# Reading a nanobody's interface with ApaG, one substitution at a time

The target is the Co2+/Mg2+ efflux protein ApaG from Kordiimonas.

Target sequence: MINHEETLMDGVLTFSDVTDGIRVSVQSYFLEGQSTPENGQFIWAYRIQIDNESTQTVRLLRRHWIITEGDGRVKEVTGDGVIGEQPHIEPGGRYIYTSGSPLGQPSGFMKGSYIMEDMNGQEFSVKIPTFSLDSPYSSRRIN

Starting nanobody sequence: EVQLVESGGGVVQPGGSLRLSCVASRITYILLNVAWYRQTPGNQRDWLATIFLDIATYYADSVKGRFTVSRDNAKNTVYLQMNSLRPEDTALYYCRDRNRDYWGQGTLVTVSS

A model of the two together, with the target as the first chain:
């Protein structure tokens, strides 16, 4: 299953990692119009591209996020699939999606993993690279 | 503690339409990532559609072209518009917050002639 309508943006900072031939690339961007900094609500979108550079079809089963806020607080999110879907990604295939995360701080970072399933039903973990969540408010409340 | 609340279910004839709504029990909880599911007796919950704010939408093949998920950001409300309903769409419909994995109690949709 390939989402041909979405792409990563050229010239935007991209974080990437490869596990067992599966490449995970992430771009994030601050959503100023959706954030209310005066109320301590800061919102980012992140776009994730998963490239299957292996020789087997894989299925994304579950996700695990570890989210660290600028004050050092850590929260975890686990769940089935991404966006509610457990896509199959064929060799040479690509899956891309956009989602988001709120923080109570003007900065932080995210990392995590996907649990994939190979053609034999064997589960394996794929790293999601650590990526920063930066905003104009992160150090001095820059307008 | 946050619960999601679905509404808008009911009885309709085949070919009819319904619009479901999903809100959070606390008005300050922002619904960023919401997915819709349905469940018939004896079966697992089936994913239907997901929305991230008003920016990105995703659909299961079984409902593409008939169902539309949308969001009113100002009202912090997510909708599922269901058109061309069929008897096999009869189910309990749930919304799910994908950020904290909160679920609603469900709203029943019955499609019968």
């Amino acid at each position: 299953m390939i989402n041909h309508e979405e792409t990563l943006m050229d010239g935007v900072l991209t974080f990437s990692d490869v596990t067992d031939g599966i490449r995970v690339s992430v771009q994030s961007y601050f959503l100023e119009g959706q954030s209310t900094p005066e109320n301590g609500q800061f919102i980012w979108a992140y776009r994730i591209q998963i490239d299957n550079e292996s020789t087997q079809t894989v299925r994304l089963l579950r996700r695990h996020w570890i989210i660290t806020e600028g004050d050092g607080r850590v929260k975890e999110v686990t769940g089935d699939g991404v966006i509610g879907e457990q896509p199959h990604i064929e060799p040479g295939g690509r899956y891309i999606y956009t989602s988001g995360s709120p923080l109570g701080q003007p900065s932080g970072f995210m990392k995590g993993s996907y649990i994939m399933e190979d053609m034999n039903g064997q589960e394996f973990s794929v790293k999601i690279p650590t990526f920063s969540l930066d905003s104009p408010y992160s150090s001095r409340r820059i307008n | 503690e946050v619960q999601l609340v679905e509404s808008g279910g009911g009885v309709v004839q085949p070919g009819g339409s319904l619009r479901l709504s999903c809100v959070a029990s606390r008005i300050t909880y922002i619904l960023l990532n919401v997915a819709w599911y349905r469940q018939t007796p004896g079966n697992q919950r089936d994913w239907l559609a997901t929305i991230f704010l008003d920016i990105a939408t995703y659909y299961a093949d079984s409902v593409k072209g008939r169902f539309t998920v949308s969001r009113d950001n100002a009202k912090n409300t997510v909708y599922l518009q269901m058109n061309s309903l069929r008897p096999e769409d009869t189910a309990l419909y749930y919304c799910r917050d994908r950020n904290r994995d909160y679920w609603g109690q469900g709203t029943l949709v019955t499609v019968s002639s």

Every structure and every outcome described here is a model's prediction; none has been measured in the laboratory.

## L to W at position 32

What happens when L32, in CDR1 of the binder (numbered straight along the chain), becomes tryptophan? The substitution is predicted to impair binding severely, so the starting design remains the running best. L32 nestles against I43, S101 and P102 of the target. The model cannot place W32 with confidence, so its new contacts can't be read. A likely reason is size: tryptophan is much bulkier than leucine and may not fit the same space.

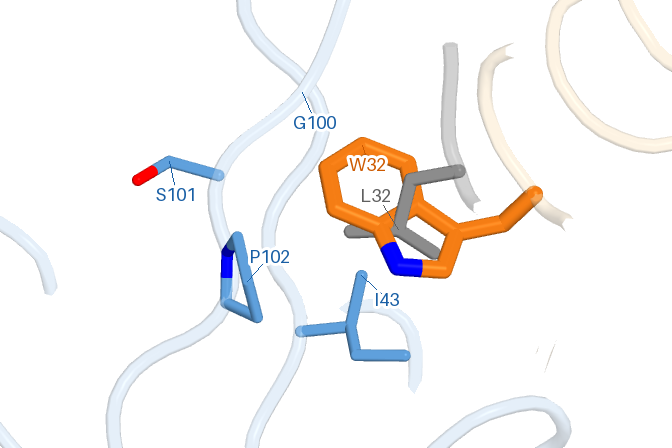
L to W at position 32, with the old side chain in gray, the new one in orange and target residues I43, G100, S101 and P102 in blue. Dashes in these pictures mark polar contacts in a single prediction; only those that persist from model to model count as bonds in the text.

## Y to F at position 58

Does Y58, in CDR2, need its hydroxyl group? Phenylalanine keeps the ring and drops only that group, and it underperforms the running best in silico by a wide margin. The design is not carried forward. Y58 hydrogen-bonds to the target's E6 and to the backbone of T98, while resting against I83 and Y97. F58 has no reliable predicted placement, but it cannot make those side-chain hydrogen bonds, which probably accounts for much of the loss.

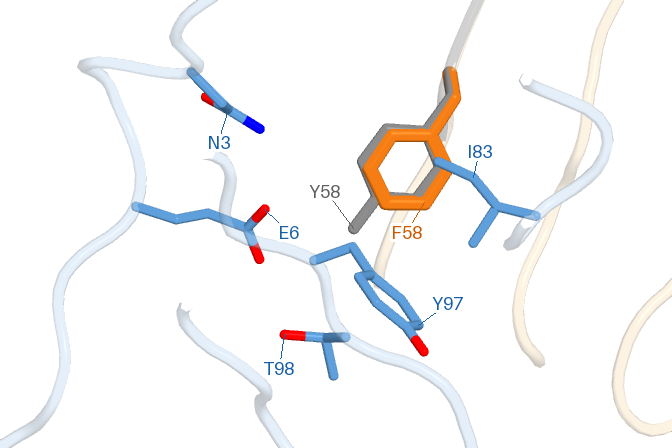
Y to F at position 58, laid onto the earlier design's pose, near target residues E6, I83, Y97 and T98.

## F to D at position 52

Can an acidic side chain replace F52 in CDR2? The change is predicted to be strongly deleterious, and the running best stands. F52 lies against L31, A45, T98, S99 and G100 of the target, a broad and partly greasy contact. D52 is not confidently positioned. Aspartate is small and charged, so it probably pays a cost for being buried here and offers little surface in return.

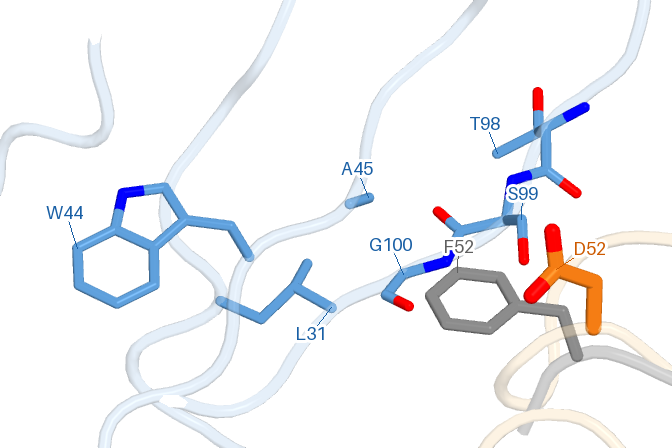
F to D at position 52, laid onto the earlier design's pose, near target residues L31, A45, T98, S99 and G100.

## Y to R at position 58

Could a positive charge at position 58 make use of the target's acidic E6? Arginine here is predicted to be highly damaging, and the running best is unchanged. The tyrosine combines hydrogen bonds to E6 and the T98 backbone with contact against I83 and Y97. No dependable pose emerges for R58. The opposite charge apparently does not make up for losing the tyrosine's ring and hydroxyl together.

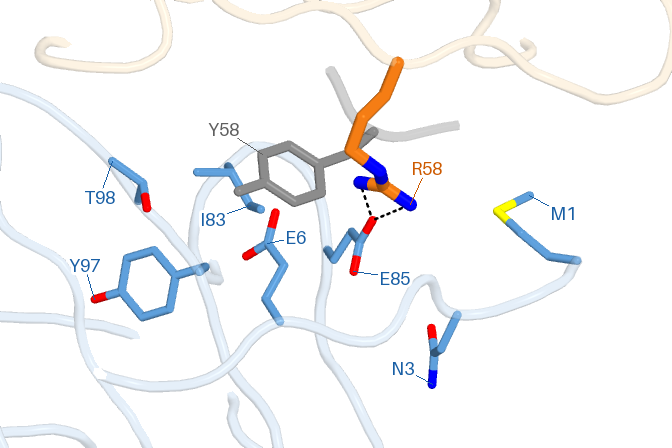
Y to R at position 58, near target residues E6, I83, E85, Y97 and T98.

## L to M at position 53

Is methionine an acceptable stand-in for L53 in CDR2? It is predicted to impair binding, by a clear but not extreme margin, so leucine stays in the running best. L53 sits against the target's Q34. M53 is not placed with confidence, leaving no new contact to compare. Both side chains are hydrophobic and similar in size, so methionine's greater flexibility is a possible cause, though the contacts don't settle it.

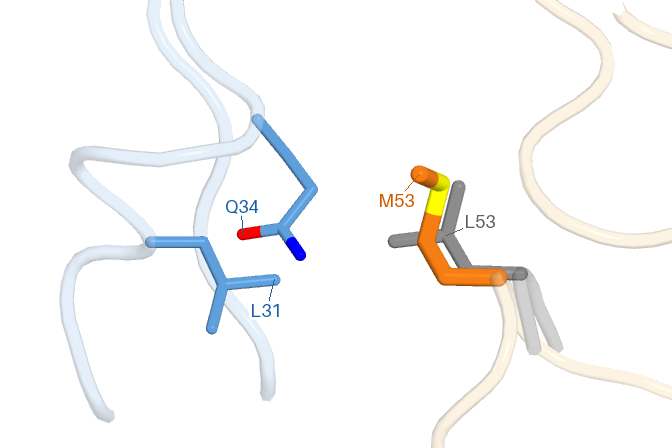
L to M at position 53, near target residues L31 and Q34.

## N to E at position 33

What does glutamate do in place of N33 in CDR1? It is predicted to be highly advantageous, and this design becomes the running best. N33 hydrogen-bonds to the target's S99 and to the backbone of G100. E33 keeps the S99 bond, gives up the one to G100 and gains contact with I83, while the binder's L32 loses its contact with S101. Glutamate's longer side chain may help it reach I83, but this modest exchange does not explain so large a gain.

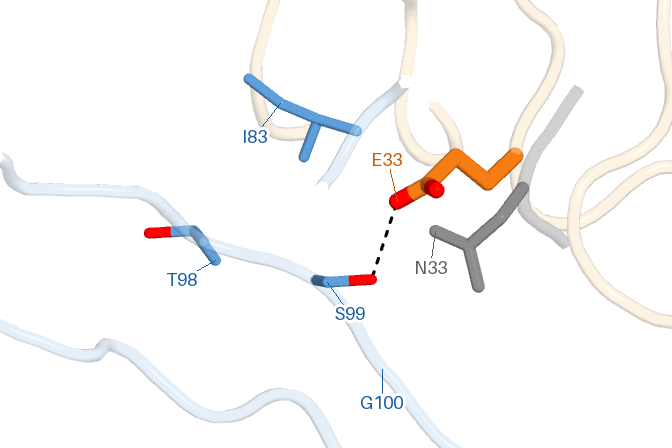
N to E at position 33, near target residues I83, T98, S99 and G100.

## Y to V at position 58

With E33 in place, can a small hydrophobic residue serve at position 58? Valine underperforms the running best by a large margin in silico and is not kept. In this design Y58 also rests against E6, besides hydrogen-bonding to it and to the T98 backbone and touching I83 and Y97. V58 has no trustworthy placement. It is smaller and has no polar group, so it probably can't replace either half of tyrosine's role.

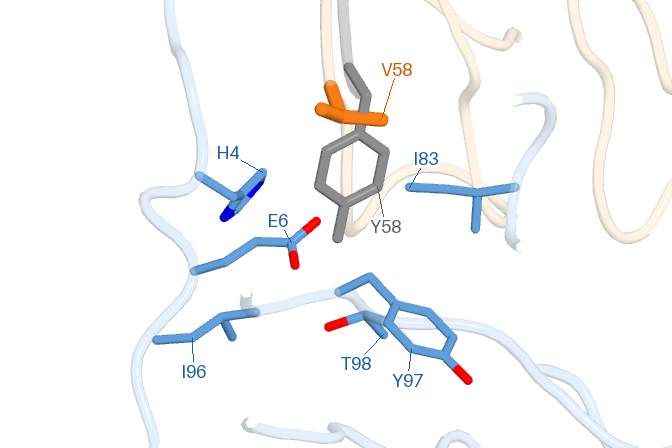
Y to V at position 58, near target residues E6, I83, I96, Y97 and T98.

## Y to M at position 58

Would a longer hydrophobic side chain do the job at position 58? Methionine is predicted to be strongly deleterious, and Y58 remains. The contacts at stake are the same: E6, I83, Y97 and the backbone of T98 on the target. The model gives no confident position for M58. Added length does not restore the hydroxyl, which again looks like the likeliest missing piece.

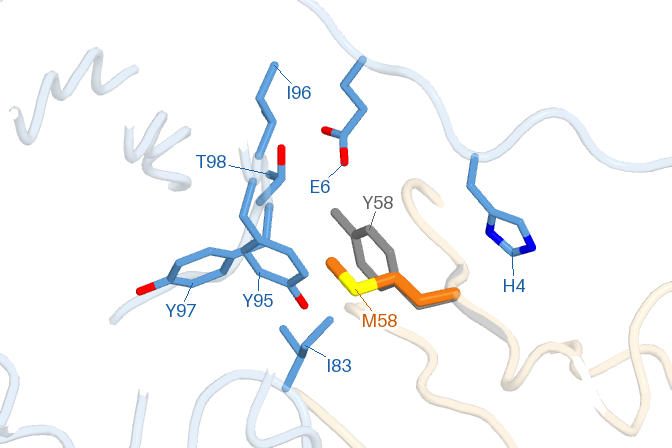
Y to M at position 58, laid onto the earlier design's pose, near target residues E6, I83, Y97 and T98.

## Y to D at position 58

What about a short, negatively charged residue at position 58? Aspartate is predicted to be severely damaging, so the running best does not move. It would replace a tyrosine that both touches and hydrogen-bonds to the target's E6. D58 cannot be located reliably. Placing one acid near another is likely to be unfavorable, and aspartate also lacks the ring that meets I83 and Y97.

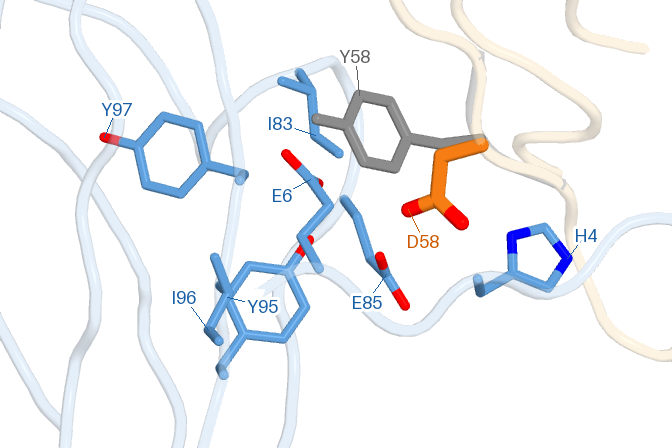
Y to D at position 58, laid onto the earlier design's pose, near target residues E6, I83, E85 and Y97.

## R to Y at position 98, with N to Q at position 99

How does CDR3 respond when R98 becomes tyrosine and N99 becomes glutamine? Together the substitutions are predicted to improve binding, and the pair enters the running best. R98 hydrogen-bonds to the target's Y46 and the G100 backbone, but lies near R63, another positive charge. Y98 instead hydrogen-bonds to R63 and to the backbone of D80, G81, V82 and G84, and rests against R63, V82, I83 and G84. N99 has no steady target contact, whereas Q99 hydrogen-bonds to S99 and the G100 backbone. E33 loses its contact with I83. Removing the charge clash may help, but this trial can't separate the two changes.

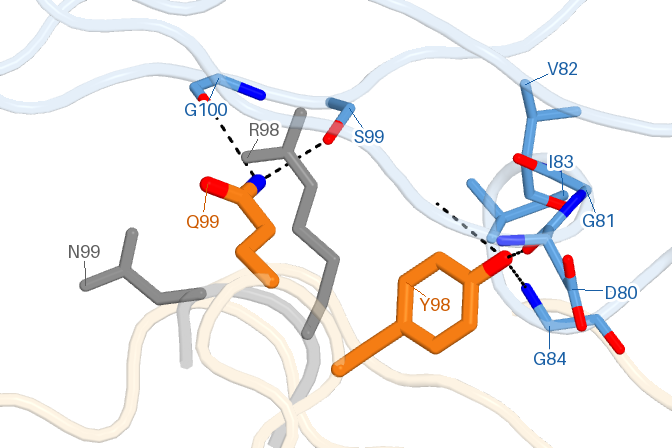
R to Y at position 98 and N to Q at position 99, near target residues D80, V82, I83, G84, S99 and G100.

## L to R at position 53

Can arginine at position 53 get more out of the target's Q34? It is predicted to impair binding severely, and L53 is retained. Yet R53 still touches Q34 and adds a hydrogen bond to it. Elsewhere the binder gains contacts from L32 to I43, from Y37 to the G84 backbone and from the backbone of residue 98 to R63, losing only Q99's bond to S99. The listed contacts do not explain the result; the cost of burying a charge is one possibility.

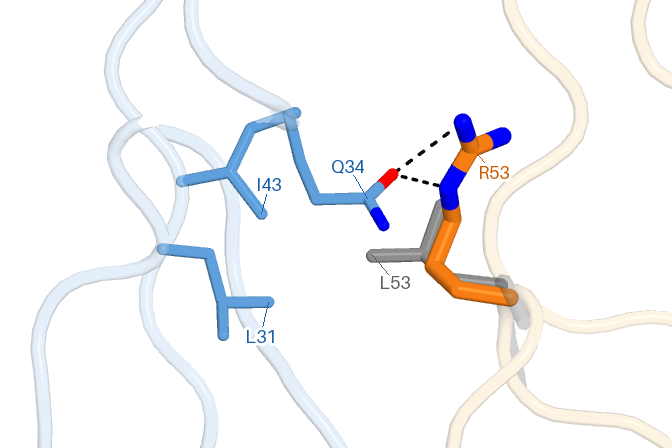
L to R at position 53, near target residues L31, Q34 and I43.

## Y to T at position 98

Is the large tyrosine at position 98 worth keeping, or will threonine serve? Threonine outperforms the running best in silico and takes its place. The tyrosine's many contacts with R63, D80, G81, V82, I83 and G84 disappear, leaving a hydrogen bond from the binder's own backbone at T98 to the target's R63. In exchange, E33 regains I83, and Y37 now touches G84 and hydrogen-bonds to its backbone. A smaller side chain may leave room for these neighbors.

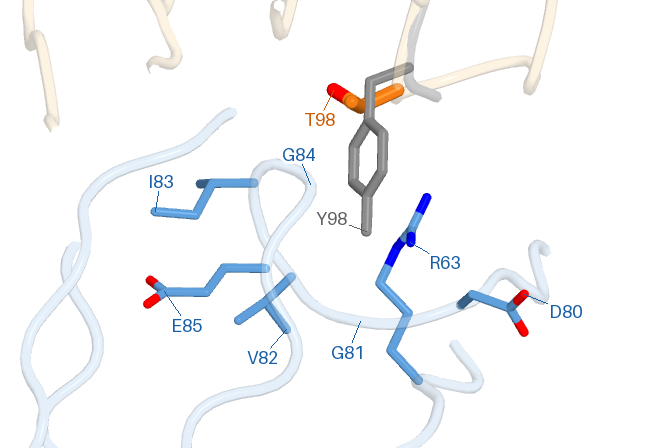
Y to T at position 98, near target residues R63, D80, V82, I83 and G84.

## A to V at position 56, with T to K at position 98

What if A56 in CDR2 becomes valine while T98 becomes lysine? The pair is predicted to be highly damaging, and neither change is kept. V56 gains contact with the target's T98, and W47 gains a hydrogen bond to the I83 backbone. But K98 loses the backbone bond to R63 and brings a positive charge near it, while E33 loses I83 and Y37 loses its packing against G84. Charge repulsion is a plausible contributor, though the two substitutions were not tested apart.

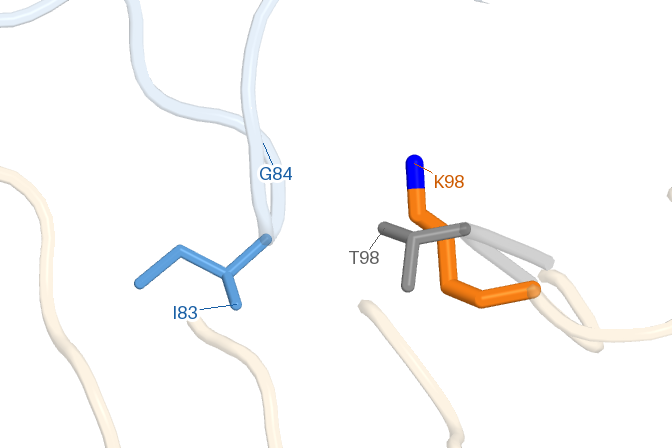
T to K at position 98, near target residues I83 and G84.

## A to S at position 56

Does a small polar residue at position 56 change anything? Serine is predicted to be neutral, about level with the running best, which keeps its alanine. Both side chains make only slight contact with the target's T98. They are also close in size, so there is little here for the substitution to alter.

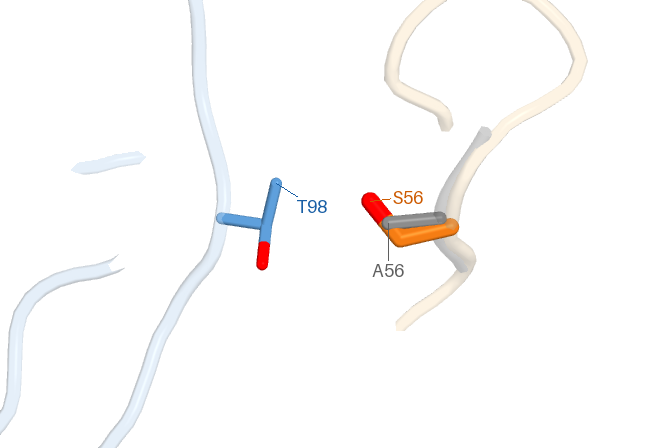
A to S at position 56, near target residue T98.

## Y to L at position 58

How does leucine fare at position 58 in this later design? It is predicted to impair binding plainly, and Y58 stays. L58 is placed against the target's I83 and Y95, but the contacts with E6, Y97 and the T98 backbone are gone. A56 picks up T98, while F52 loses it and R96 loses its hydrogen bond to the D80 backbone. Leucine supplies hydrophobic surface but no hydrogen bond, the likely shortfall.

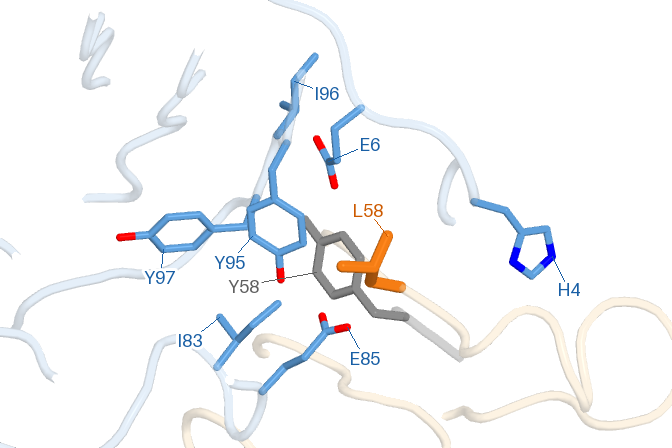
Y to L at position 58, near target residues E6, I83, Y95 and Y97.

## A to M at position 35

Can a bigger side chain at A35, in CDR1, gain useful contact? Methionine underperforms the running best in silico, and alanine remains. A35 only grazes the target's I83 and G84, and M35 settles firmly against both. However, Y37 loses its packing and hydrogen bond at G84, and F52 loses L31. The added bulk probably displaces better-placed neighbors.

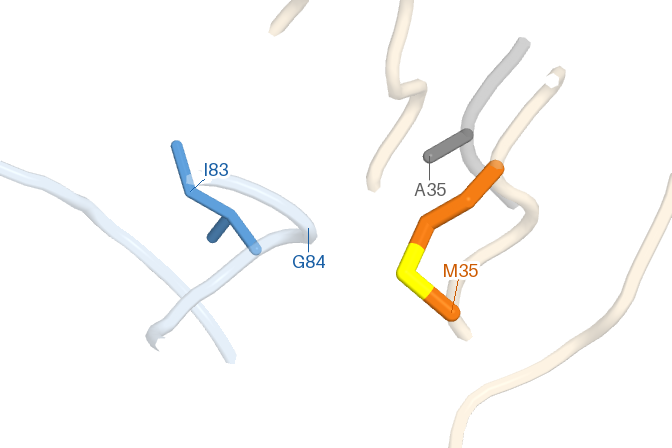
A to M at position 35, near target residues I83 and G84.

## F to L at position 52

Does position 52 need an aromatic ring? Leucine is predicted to be tolerated, with no meaningful difference, so the running best keeps F52. L52 still touches T98 and S99 of the target but gives up L31, A45 and G100, while the binder's L32 picks up G100. Hydrophobic character, which the two residues share, may be what matters most here.

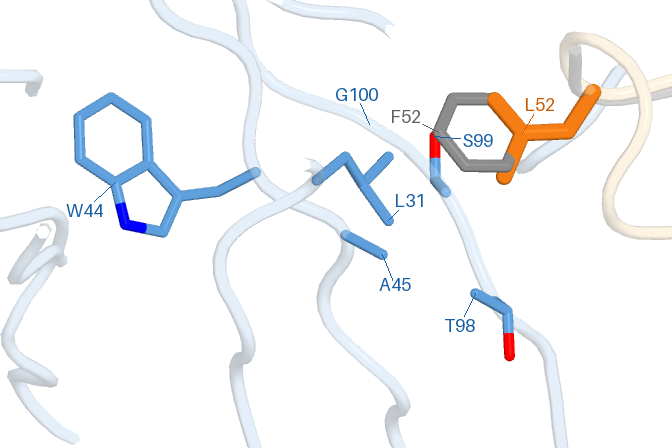
F to L at position 52, near target residues L31, A45, T98, S99 and G100.

## I to L at position 55, with Y to Q at position 58

What if I55 in CDR2 becomes leucine as Y58 becomes glutamine? The combination is predicted to be severely deleterious and is set aside. L55 has no steady contact with the target, where I55 rested against L31. Q58 touches only M1, losing E6, I83, Y97 and T98. F52 also loses L31 and T98, and R96 its bond to the D80 backbone. Glutamine is polar but has no ring, which may matter, though the trial can't divide the blame.

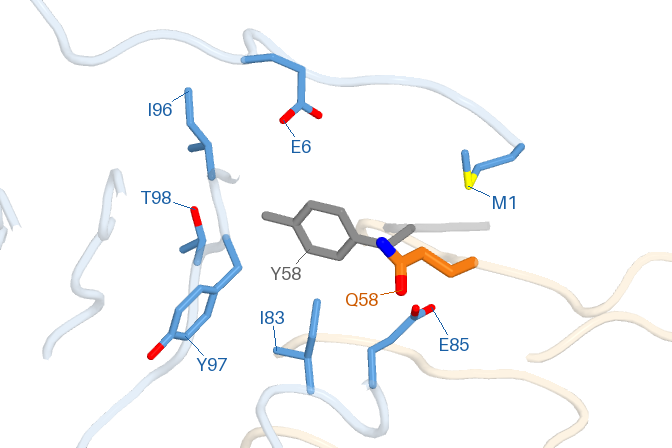
Y to Q at position 58, near target residues M1, E6, I83, Y97 and T98.

## The overall best

The best design is the one that gained T98. It differs from the start by E33, T98 and Q99, and is predicted to bind far better.

Final nanobody sequence: EVQLVESGGGVVQPGGSLRLSCVASRITYILLEVAWYRQTPGNQRDWLATIFLDIATYYADSVKGRFTVSRDNAKNTVYLQMNSLRPEDTALYYCRDTQRDYWGQGTLVTVSS

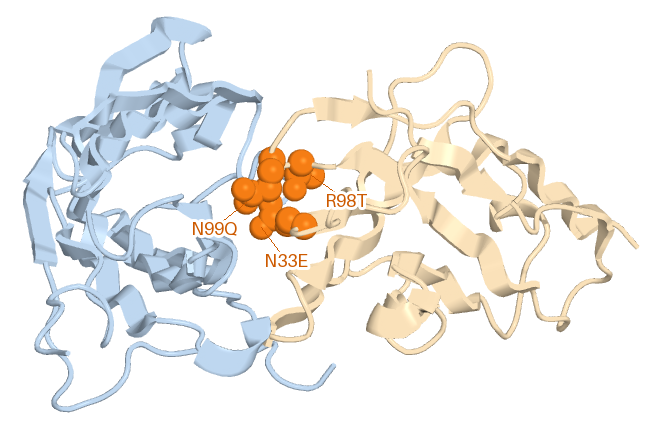
The whole final complex, with the target in pale blue, the binder in pale orange and the side chains that differ from the start as orange spheres.

## What this target wants from a binder

The predictions favor tyrosine at position 58 above all. Every replacement tried there does worse, whether aromatic, aliphatic, charged or polar, though glutamine was tested only alongside another change. The site seems to want a ring and a hydroxyl together, facing the target's E6, I83, Y97 and T98.

Around it, they favor a hydrophobic residue at position 52, where leucine matches phenylalanine but aspartate does not, and leucine at positions 32 and 53. Position 35 is best left small, and position 56 accepts alanine or serine equally.

At position 33, glutamate is clearly favored over asparagine, near the target's S99 and I83. At position 98, facing R63, the predictions favor a small, uncharged threonine over tyrosine, and they advise against positive charge, with the caution that arginine and lysine were each exchanged along with a second residue. Glutamine at position 99 belongs to the best design, but its own contribution is unknown, as is the effect of leucine at position 55.

The broader lesson is that more contact is not always better. M35 and R53 both add contacts of their own and still lose ground, while T98 gives up many and comes out ahead.